Researcher: The target is a TonB C-terminal domain-containing protein from an Acidobacteriota bacterium, possibly just one domain of it.

Target sequence: MEVVPEYWHKYFAELEGHPDNSSNTTEKLYYIRPGNGVSAPHPSFDPEPEYSEAARQLKYQGTVVLSLVVDPAGTTRDLQITNPVGLGLDEKAIHAVKMWKFEPGMKDGVAVPISLHVEFGFRLY

Starting minibinder: MIFTFKELQIMRYILDSAVEEVLENKDSKDSDKELKILSKMMKMWQKKIKAANKRRRRRNTIRRVVKQ

Folding the sequences together gives this model.
């Protein structure tokens, strides 16, 4: 039995209005908006994803977008694809972002969890 | 052409599977032609995904370019 990868299940379920296990926690998530006093998290370790071999051979390009939360410890969690591309590029992007570390975002001098997006444009030169 | 979300999901699975199969058997001229057709279909699929995403708000986006 195969498969559509698990993160694709979440993406397509959300498009149809049937969220997968996107259950909310009771945690308050912060967003960076002008004037709301929330400072941006900044990547401190952000290795680049690799091109997948299939996409490389086909010279396939696309933009993967993920949503995620940077927690107060500066690590990433709650990764979800919000724009899939296929051919393994989505998995490469997820793998890289799982290793990313941030200086955390702050509100009133306290590190807070921040929701943000990461966009990877896979290009060939 | 209009596809449901379920159709787009199944199309992607079929396209990725077909590409993998052709790459495993890439010893003929037919494989180059097949990969070209599949690439065109995958680009069309991306356009349909872009349309399906509508105008989603994406605030606080970190952007990177990944080069081969």

Where does the binder sit?

Modeller: Its two helices cover a largely nonpolar target surface including W8, F12, L58, Y60 and P84 to L87. Its C-terminal strand pairs with the target strand running from H117 to R123. All structures and binding outcomes here come from computation, not experiment.

Researcher: Each mutant is built on the incumbent, the best design so far, and compared with it. What about Q9->S in helix 1 with Q46->R in helix 2?

Modeller: The calculation disfavors it. Serine trades glutamine's contacts with target V4 and F12 for W8. Arginine keeps the hydrogen bond to the target's Q61 backbone and reaches V85, but loses the bond to Y60. Either exchange could be responsible.

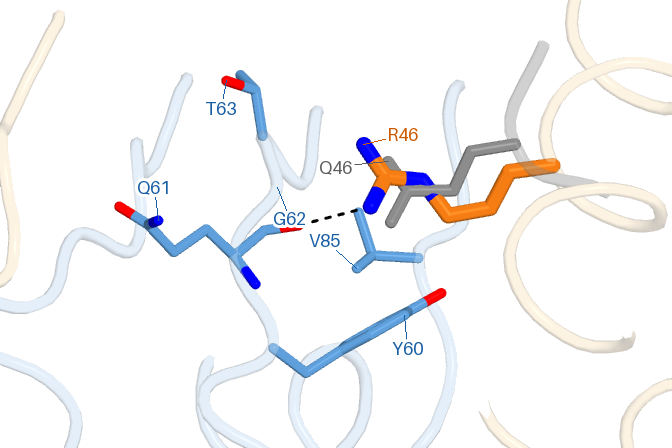
Q46->R beside target Y60, Q61 and V85, with the old side chain gray, the new one orange and target residues blue. Here and below, any dashes link polar atoms that lie close in one sampled model; the text goes by what most predictions agree on, which may be fewer bonds.

Researcher: And Y13->W with V19->R, both in helix 1?

Modeller: That mutant is far less likely to bind, by the model. Originally the tyrosine lies along target E2 to V4, and the valine against L58 and L87. Putting a charge beside two leucines may be costly, but the mutant cannot be placed reliably, so no new contacts support that idea.

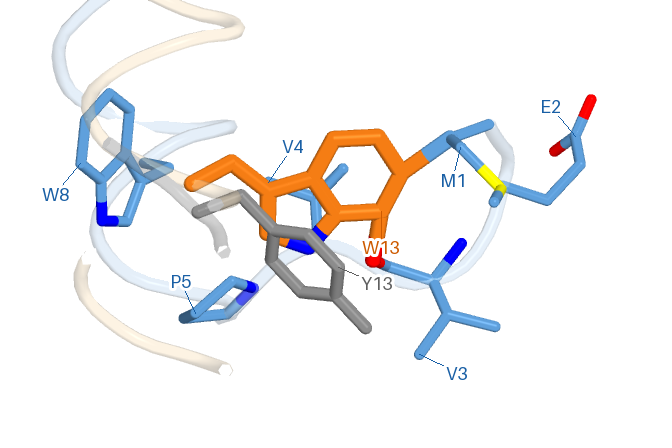
Y13->W near target E2, V3 and V4.

Researcher: What happens with R58->V in the loop before the strand and R64->E in the strand?

Modeller: Predicted binding is about the same, though the pose shifts. Position 58 leaves target V65 and H117. Position 64 gives up its salt bridge to target D46, its packing against W100 and F120, and its backbone pairing. The contacts don't explain why this costs so little.

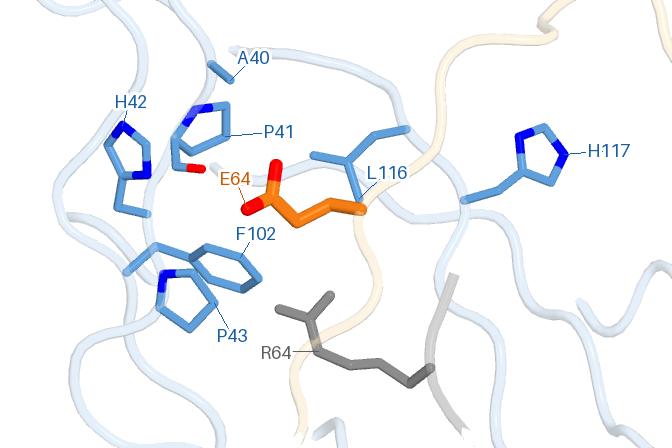
R64->E near target A40, P43 and H117, with the old binder laid onto the new pose.

Researcher: How about L35->A in helix 2 with R57->M in the loop?

Modeller: The modelled interaction gets weaker. Alanine hardly reaches target L58, which leucine rested against, and binder D16 loses its hold on target L87. Neither residue at 57 has a steady partner, so lost nonpolar packing at 35 is a plausible cause.

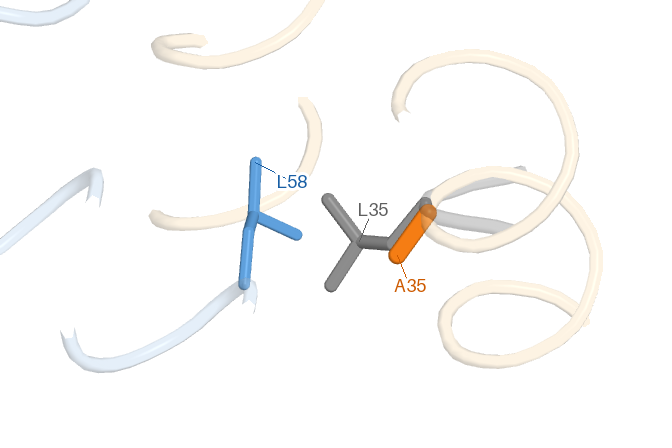
L35->A next to target L58.

Researcher: V19->M in helix 1 with R58->Y in the loop?

Modeller: This pair is predicted to impair binding. Methionine still meets target L58 and L87, and tyrosine keeps V65 and H117. Elsewhere, binder K6 loses a backbone hydrogen bond to target E16, while binder N60 gains a bond to target I32. The contacts offer no clear reason.

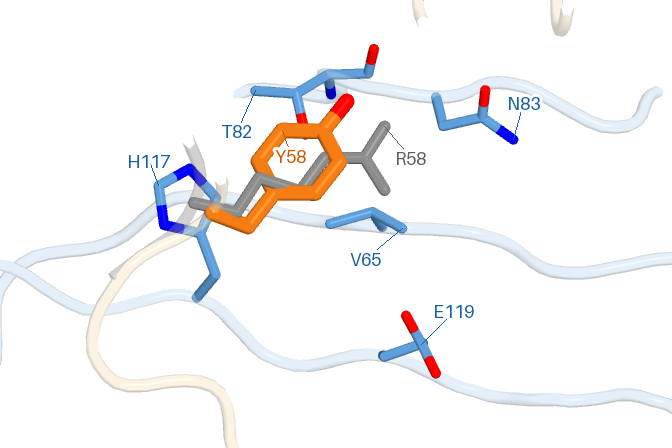
R58->Y beside target V65 and H117.

Researcher: What of L35->W in helix 2 and K67->I in the strand?

Modeller: They are disfavored by the calculation. Isoleucine retains target Y125, and tryptophan touches Q57 as well as L58. However, binder L23 loses target L58, and binder R12 and Y13 each lose a partner. The bulky ring may be nudging helix 1 aside.

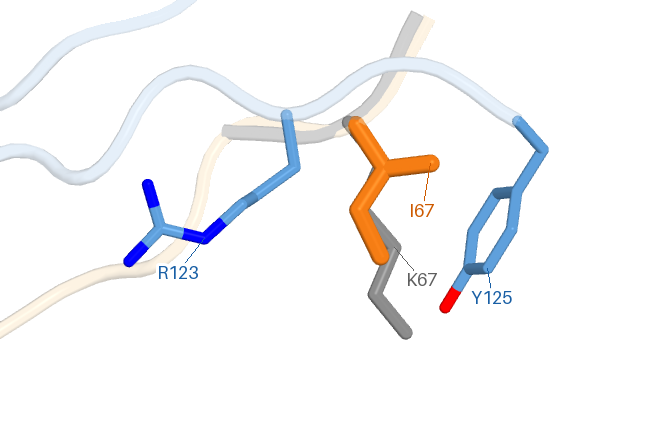
K67->I near target R123 and Y125.

Researcher: Take R12->N in helix 1 with W45->M in helix 2.

Modeller: The modelled interaction gets much weaker. Arginine lay against target W8 and G86 and hydrogen-bonded to Y60 and the V85 backbone, whereas asparagine only grazes P84 to G86. Tryptophan covered target W8, P84 and V85, but methionine finds no stable contact. Both mutations strip the same patch, so their effects can't be separated.

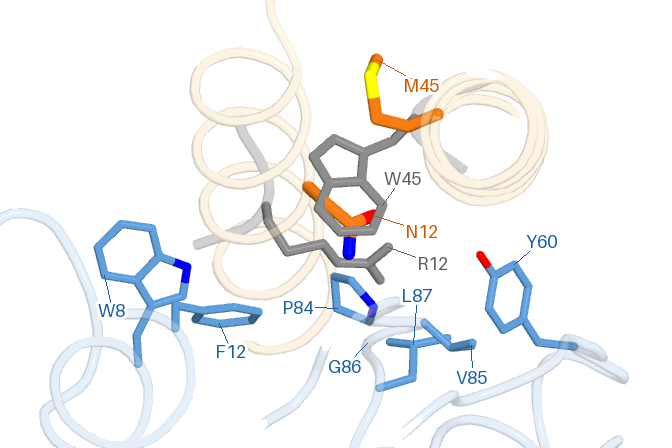
R12->N and W45->M around target W8, Y60, P84 and V85.

Researcher: And N60->Y with T61->I, where the strand begins?

Modeller: The calculation has no real preference. Tyrosine adds target A40 to I32 and L116 and keeps the backbone pairing with H117, whose contact with position 61 also survives. Main-chain hydrogen bonds can accommodate many side chains, which may explain the tolerance. The starting design remains the incumbent.

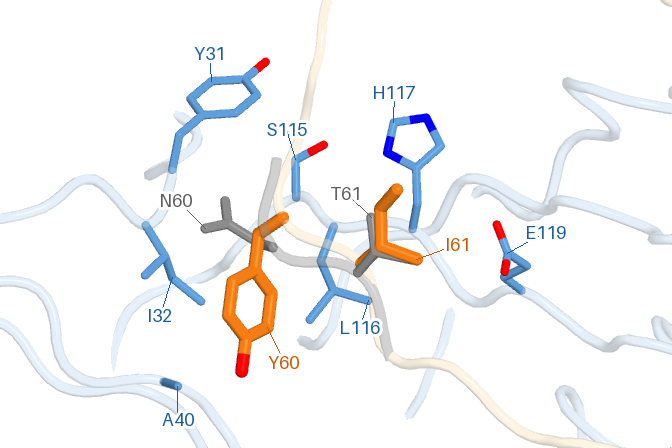
N60->Y and T61->I beside target I32, A40, L116 and H117.

Researcher: What does L35->Y in helix 2 do alongside R64->K in the strand?

Modeller: By the model, the mutant is less likely to bind. Lysine preserves arginine's contacts, including the salt bridge to target D46. Tyrosine stays against target L58 and adds a hydrogen bond to its backbone. Nothing in those contacts accounts for the decline.

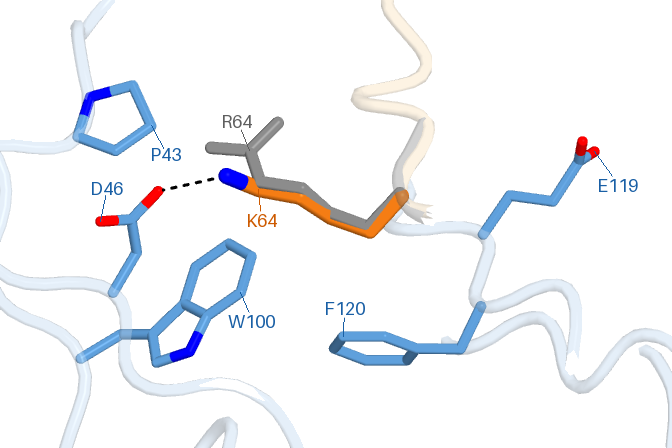
R64->K among target D46, W100 and F120.

Researcher: V19->L in helix 1 with Q68->E at the C-terminus?

Modeller: That is strongly disfavored by the calculation, and no trustworthy pose emerges. In the incumbent, valine meets target L58 and L87, while glutamine sits against Y51, R56 and L124 and pairs with the R123 backbone. Extra bulk at 19 or negative charge at 68 might interfere, but both are guesses.

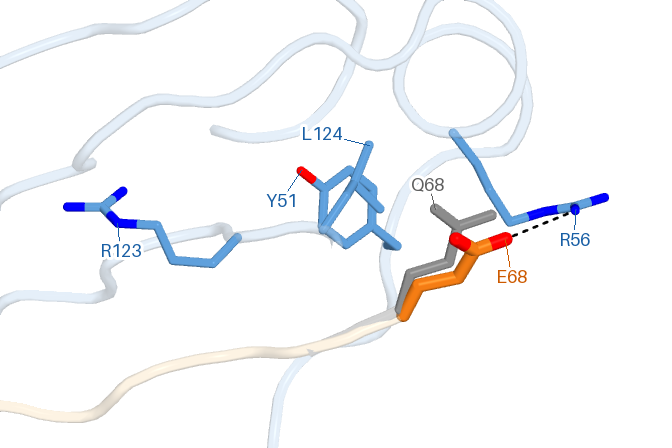
Q68->E near target Y51, R56, R123 and L124.

Researcher: Suppose Q46->R in helix 2 comes with V66->A in the strand.

Modeller: The combination is predicted to impair binding. Arginine again lacks the hydrogen bond to target Y60. Alanine keeps target P49, F122 and the backbone pairing but loses E48 and F120, perhaps underfilling that site. Binder Q68 also comes unpaired from target R123.

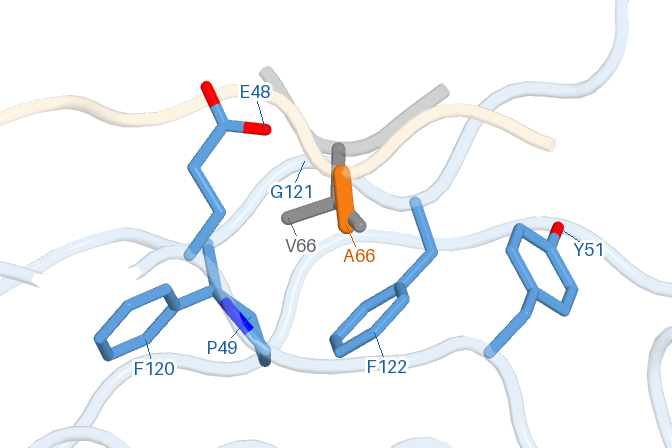
V66->A beside target E48, P49, F120 and F122.

Researcher: And the strand neighbours V65->Q and V66->L?

Modeller: The modelled interaction is essentially unchanged, so neither is kept. Glutamine leaves target R123. Leucine holds target E48 and F120 but loses P49, F122 and its backbone pairing. Binder R56 gains contacts with target E14 and L15, which may compensate.

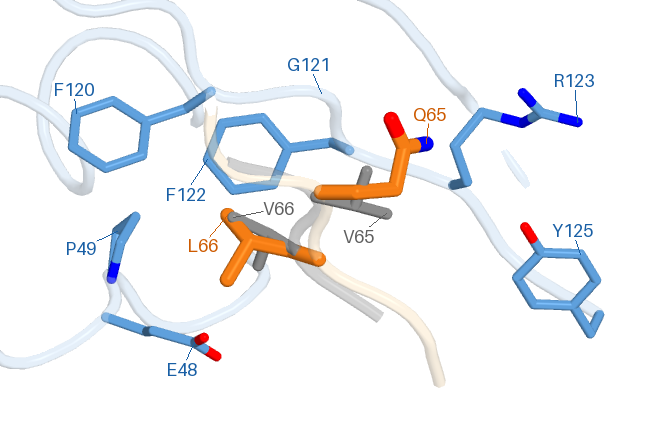
V65->Q and V66->L near target E48, F120 and R123.

Researcher: How do R12->E and L23->P fare in helix 1?

Modeller: The calculation disfavors them. Glutamate abandons arginine's site around target W8, Y60 and V85, merely brushing V4. Proline loses leucine's contacts with target A54, Q57 and L58. Charge reversal and proline's tendency to break helices could both contribute.

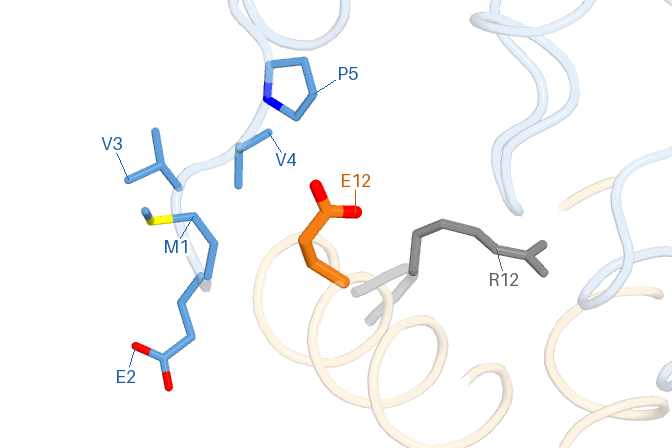
R12->E near target M1 to P5, with the old binder laid onto the new pose.

Researcher: What about Q9->Y with R12->N, in the same helix?

Modeller: Binding becomes far less likely, by the model. Tyrosine spreads further than glutamine, over target W8, F12, L15 and P84, and bonds to the T82 backbone. But asparagine only skims target V85 and G86, and binder W45 loses target P84. The new aromatic contacts apparently cannot replace what is lost, or may themselves disturb the fit.

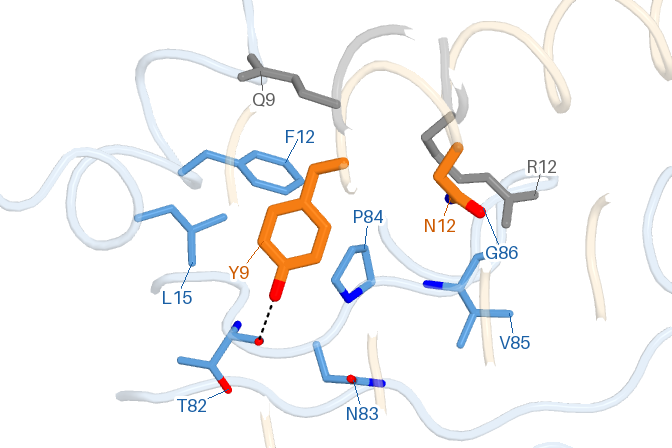
Q9->Y and R12->N near target F12, L15, P84 and V85, with the old binder laid onto the new pose.

Researcher: Q9->D in helix 1 with R56->Q in the loop?

Modeller: This mutant is predicted to improve binding and becomes the incumbent, carrying both mutations forward. Aspartate keeps target V4, hydrogen-bonds to its backbone, and exchanges F12 for W8. Binder position 56 stays peripheral, brushing target Y11 instead of L15 and T82. A short carboxylate is a good acceptor for a backbone NH, which may help, though both mutations also reduce the binder's positive charge and neither is tested alone.

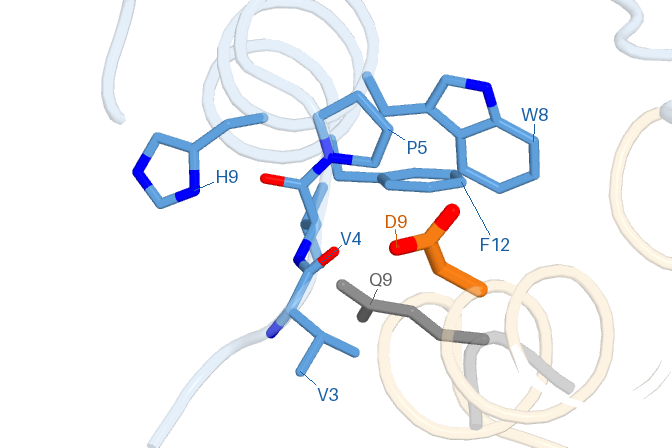
Q9->D beside target V4, W8, H9 and F12.

Researcher: And L23->F in helix 1 with V66->N in the strand?

Modeller: Against the new incumbent, the modelled interaction gets weaker. Phenylalanine keeps target A54 and Q57 but loses L58. Asparagine bonds to the target's P49 backbone but loses F120. A polar amide probably suits that aromatic surface less well than valine, although the ring at 23 could also be responsible.

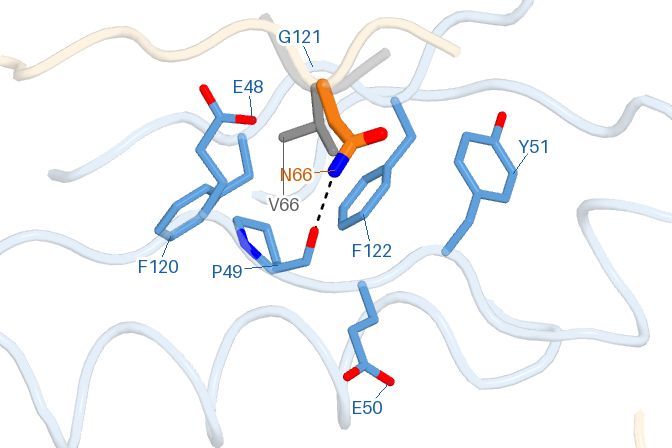
V66->N among target P49, F120 and F122.

Researcher: What happens with S39->K and K43->E, a turn apart in helix 2?

Modeller: The calculation favors them, and both join the incumbent. Serine scarcely reached target L58. Lysine lays its long chain against target L58 and Y60 and hydrogen-bonds to the backbones of L58 and K59. Position 43 only grazes target Y60 before and after. Lysine's reach is the visible gain, but glutamate might help by pairing with it along the helix.

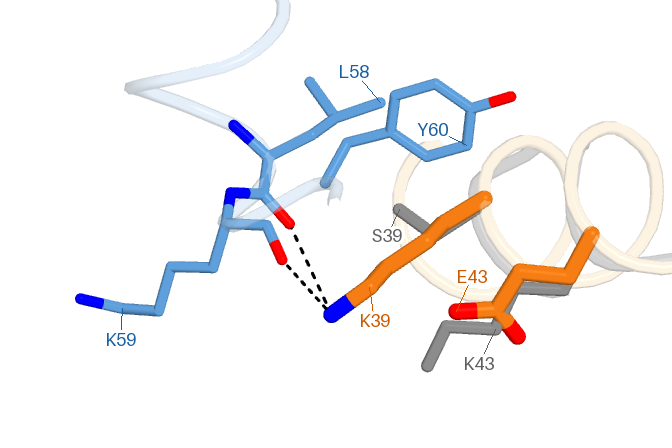
S39->K and K43->E beside target L58, K59 and Y60.

Researcher: How about D16->E in helix 1 with V65->A in the strand?

Modeller: The mutant is about as likely to bind, by the model, and the incumbent stays. Glutamate reproduces aspartate's packing and hydrogen bond at target L87. Alanine loses target R123, while binder K26 gains a bond to target Q57. These small changes may balance out.

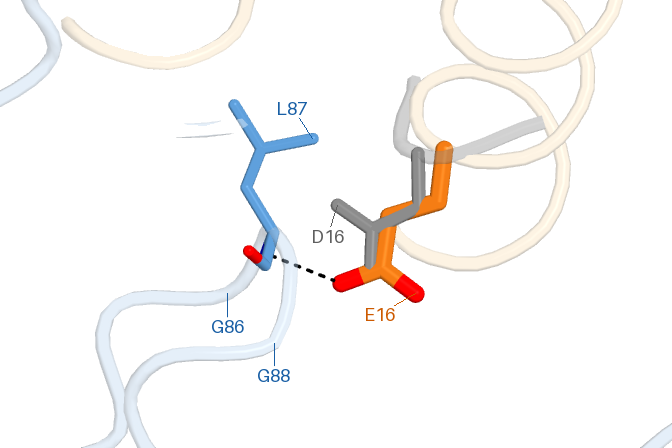
D16->E next to target G86, L87 and G88.

Researcher: And R12->N in helix 1 with R59->W in the loop?

Modeller: That is predicted to impair binding severely. Asparagine keeps target W8 but loses G86, and tryptophan moves from target H117 to I32, R33 and P34. Binder D16 and W45 also lose packing against target L87 and W8, respectively. This suggests that shortening residue 12 unsettles its neighbours, though the loop mutation may contribute.

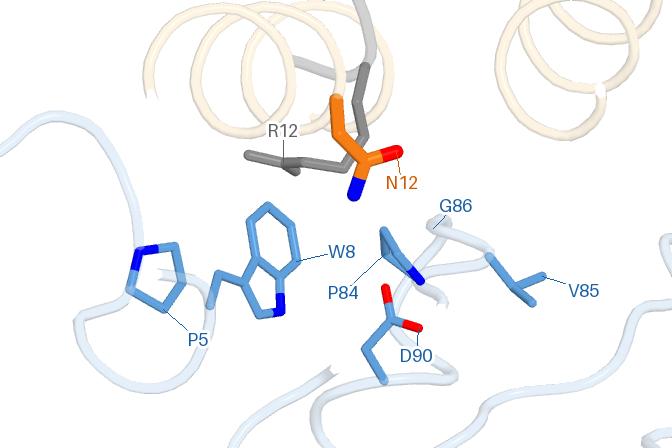
R12->N near target W8, V85 and G86.

Researcher: Which design comes out best overall?

Modeller: The one carrying Q9->D, S39->K, K43->E and R56->Q. The calculation favors it over the start, and its interface is confidently predicted. In this complex, binder D9 hydrogen-bonds to target H9 rather than V4, so its exact partner is uncertain.

Final sequence: MIFTFKELDIMRYILDSAVEEVLENKDSKDSDKELKILKKMMEMWQKKIKAANKRQRRRNTIRRVVKQ

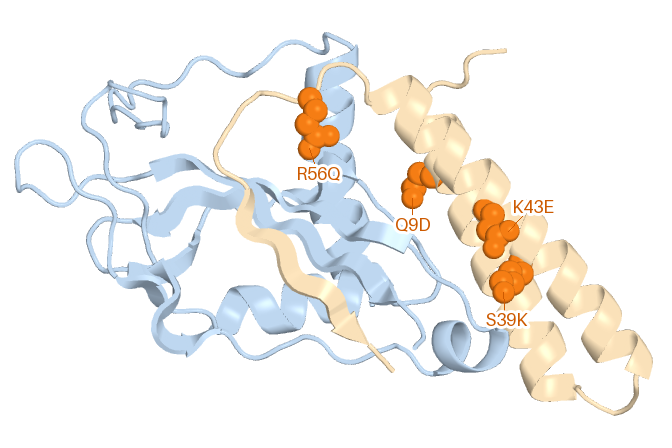
The whole final complex, with the target pale blue, the binder pale orange and side chains that differ from the start as orange spheres.

Researcher: So what does this target want from a binder?

Modeller: The predictions favor a paired strand together with closely fitting helices. Binder residues 60 to 68 supply backbone hydrogen bonds along target H117 to R123. Nonpolar I62 meets target P43, W100, F102 and L116, and V66 meets P49, F120 and F122. Leucine appears tolerated at 66, whereas mutants with alanine or asparagine are disfavored. Binder R63 and R64 form salt bridges to target E119 and D46, although the second seems dispensable in a shifted pose.

On the helices, the predictions favor long R12 and aromatic W45 over target W8 and the P84 to G86 loop, with aliphatic V19, L23 and L35 around target L58. Polar binder side chains complete the fit: aspartate at 9, either acid at 16, lysine at 39 accompanied by glutamate at 43, and glutamine at 46 bonding to target Y60.

They argue against shortening binder R12 or reversing its charge, enlarging V19, resizing L35, or putting proline or phenylalanine at 23. Because every mutation comes paired with another, each of these single-position preferences remains an inference.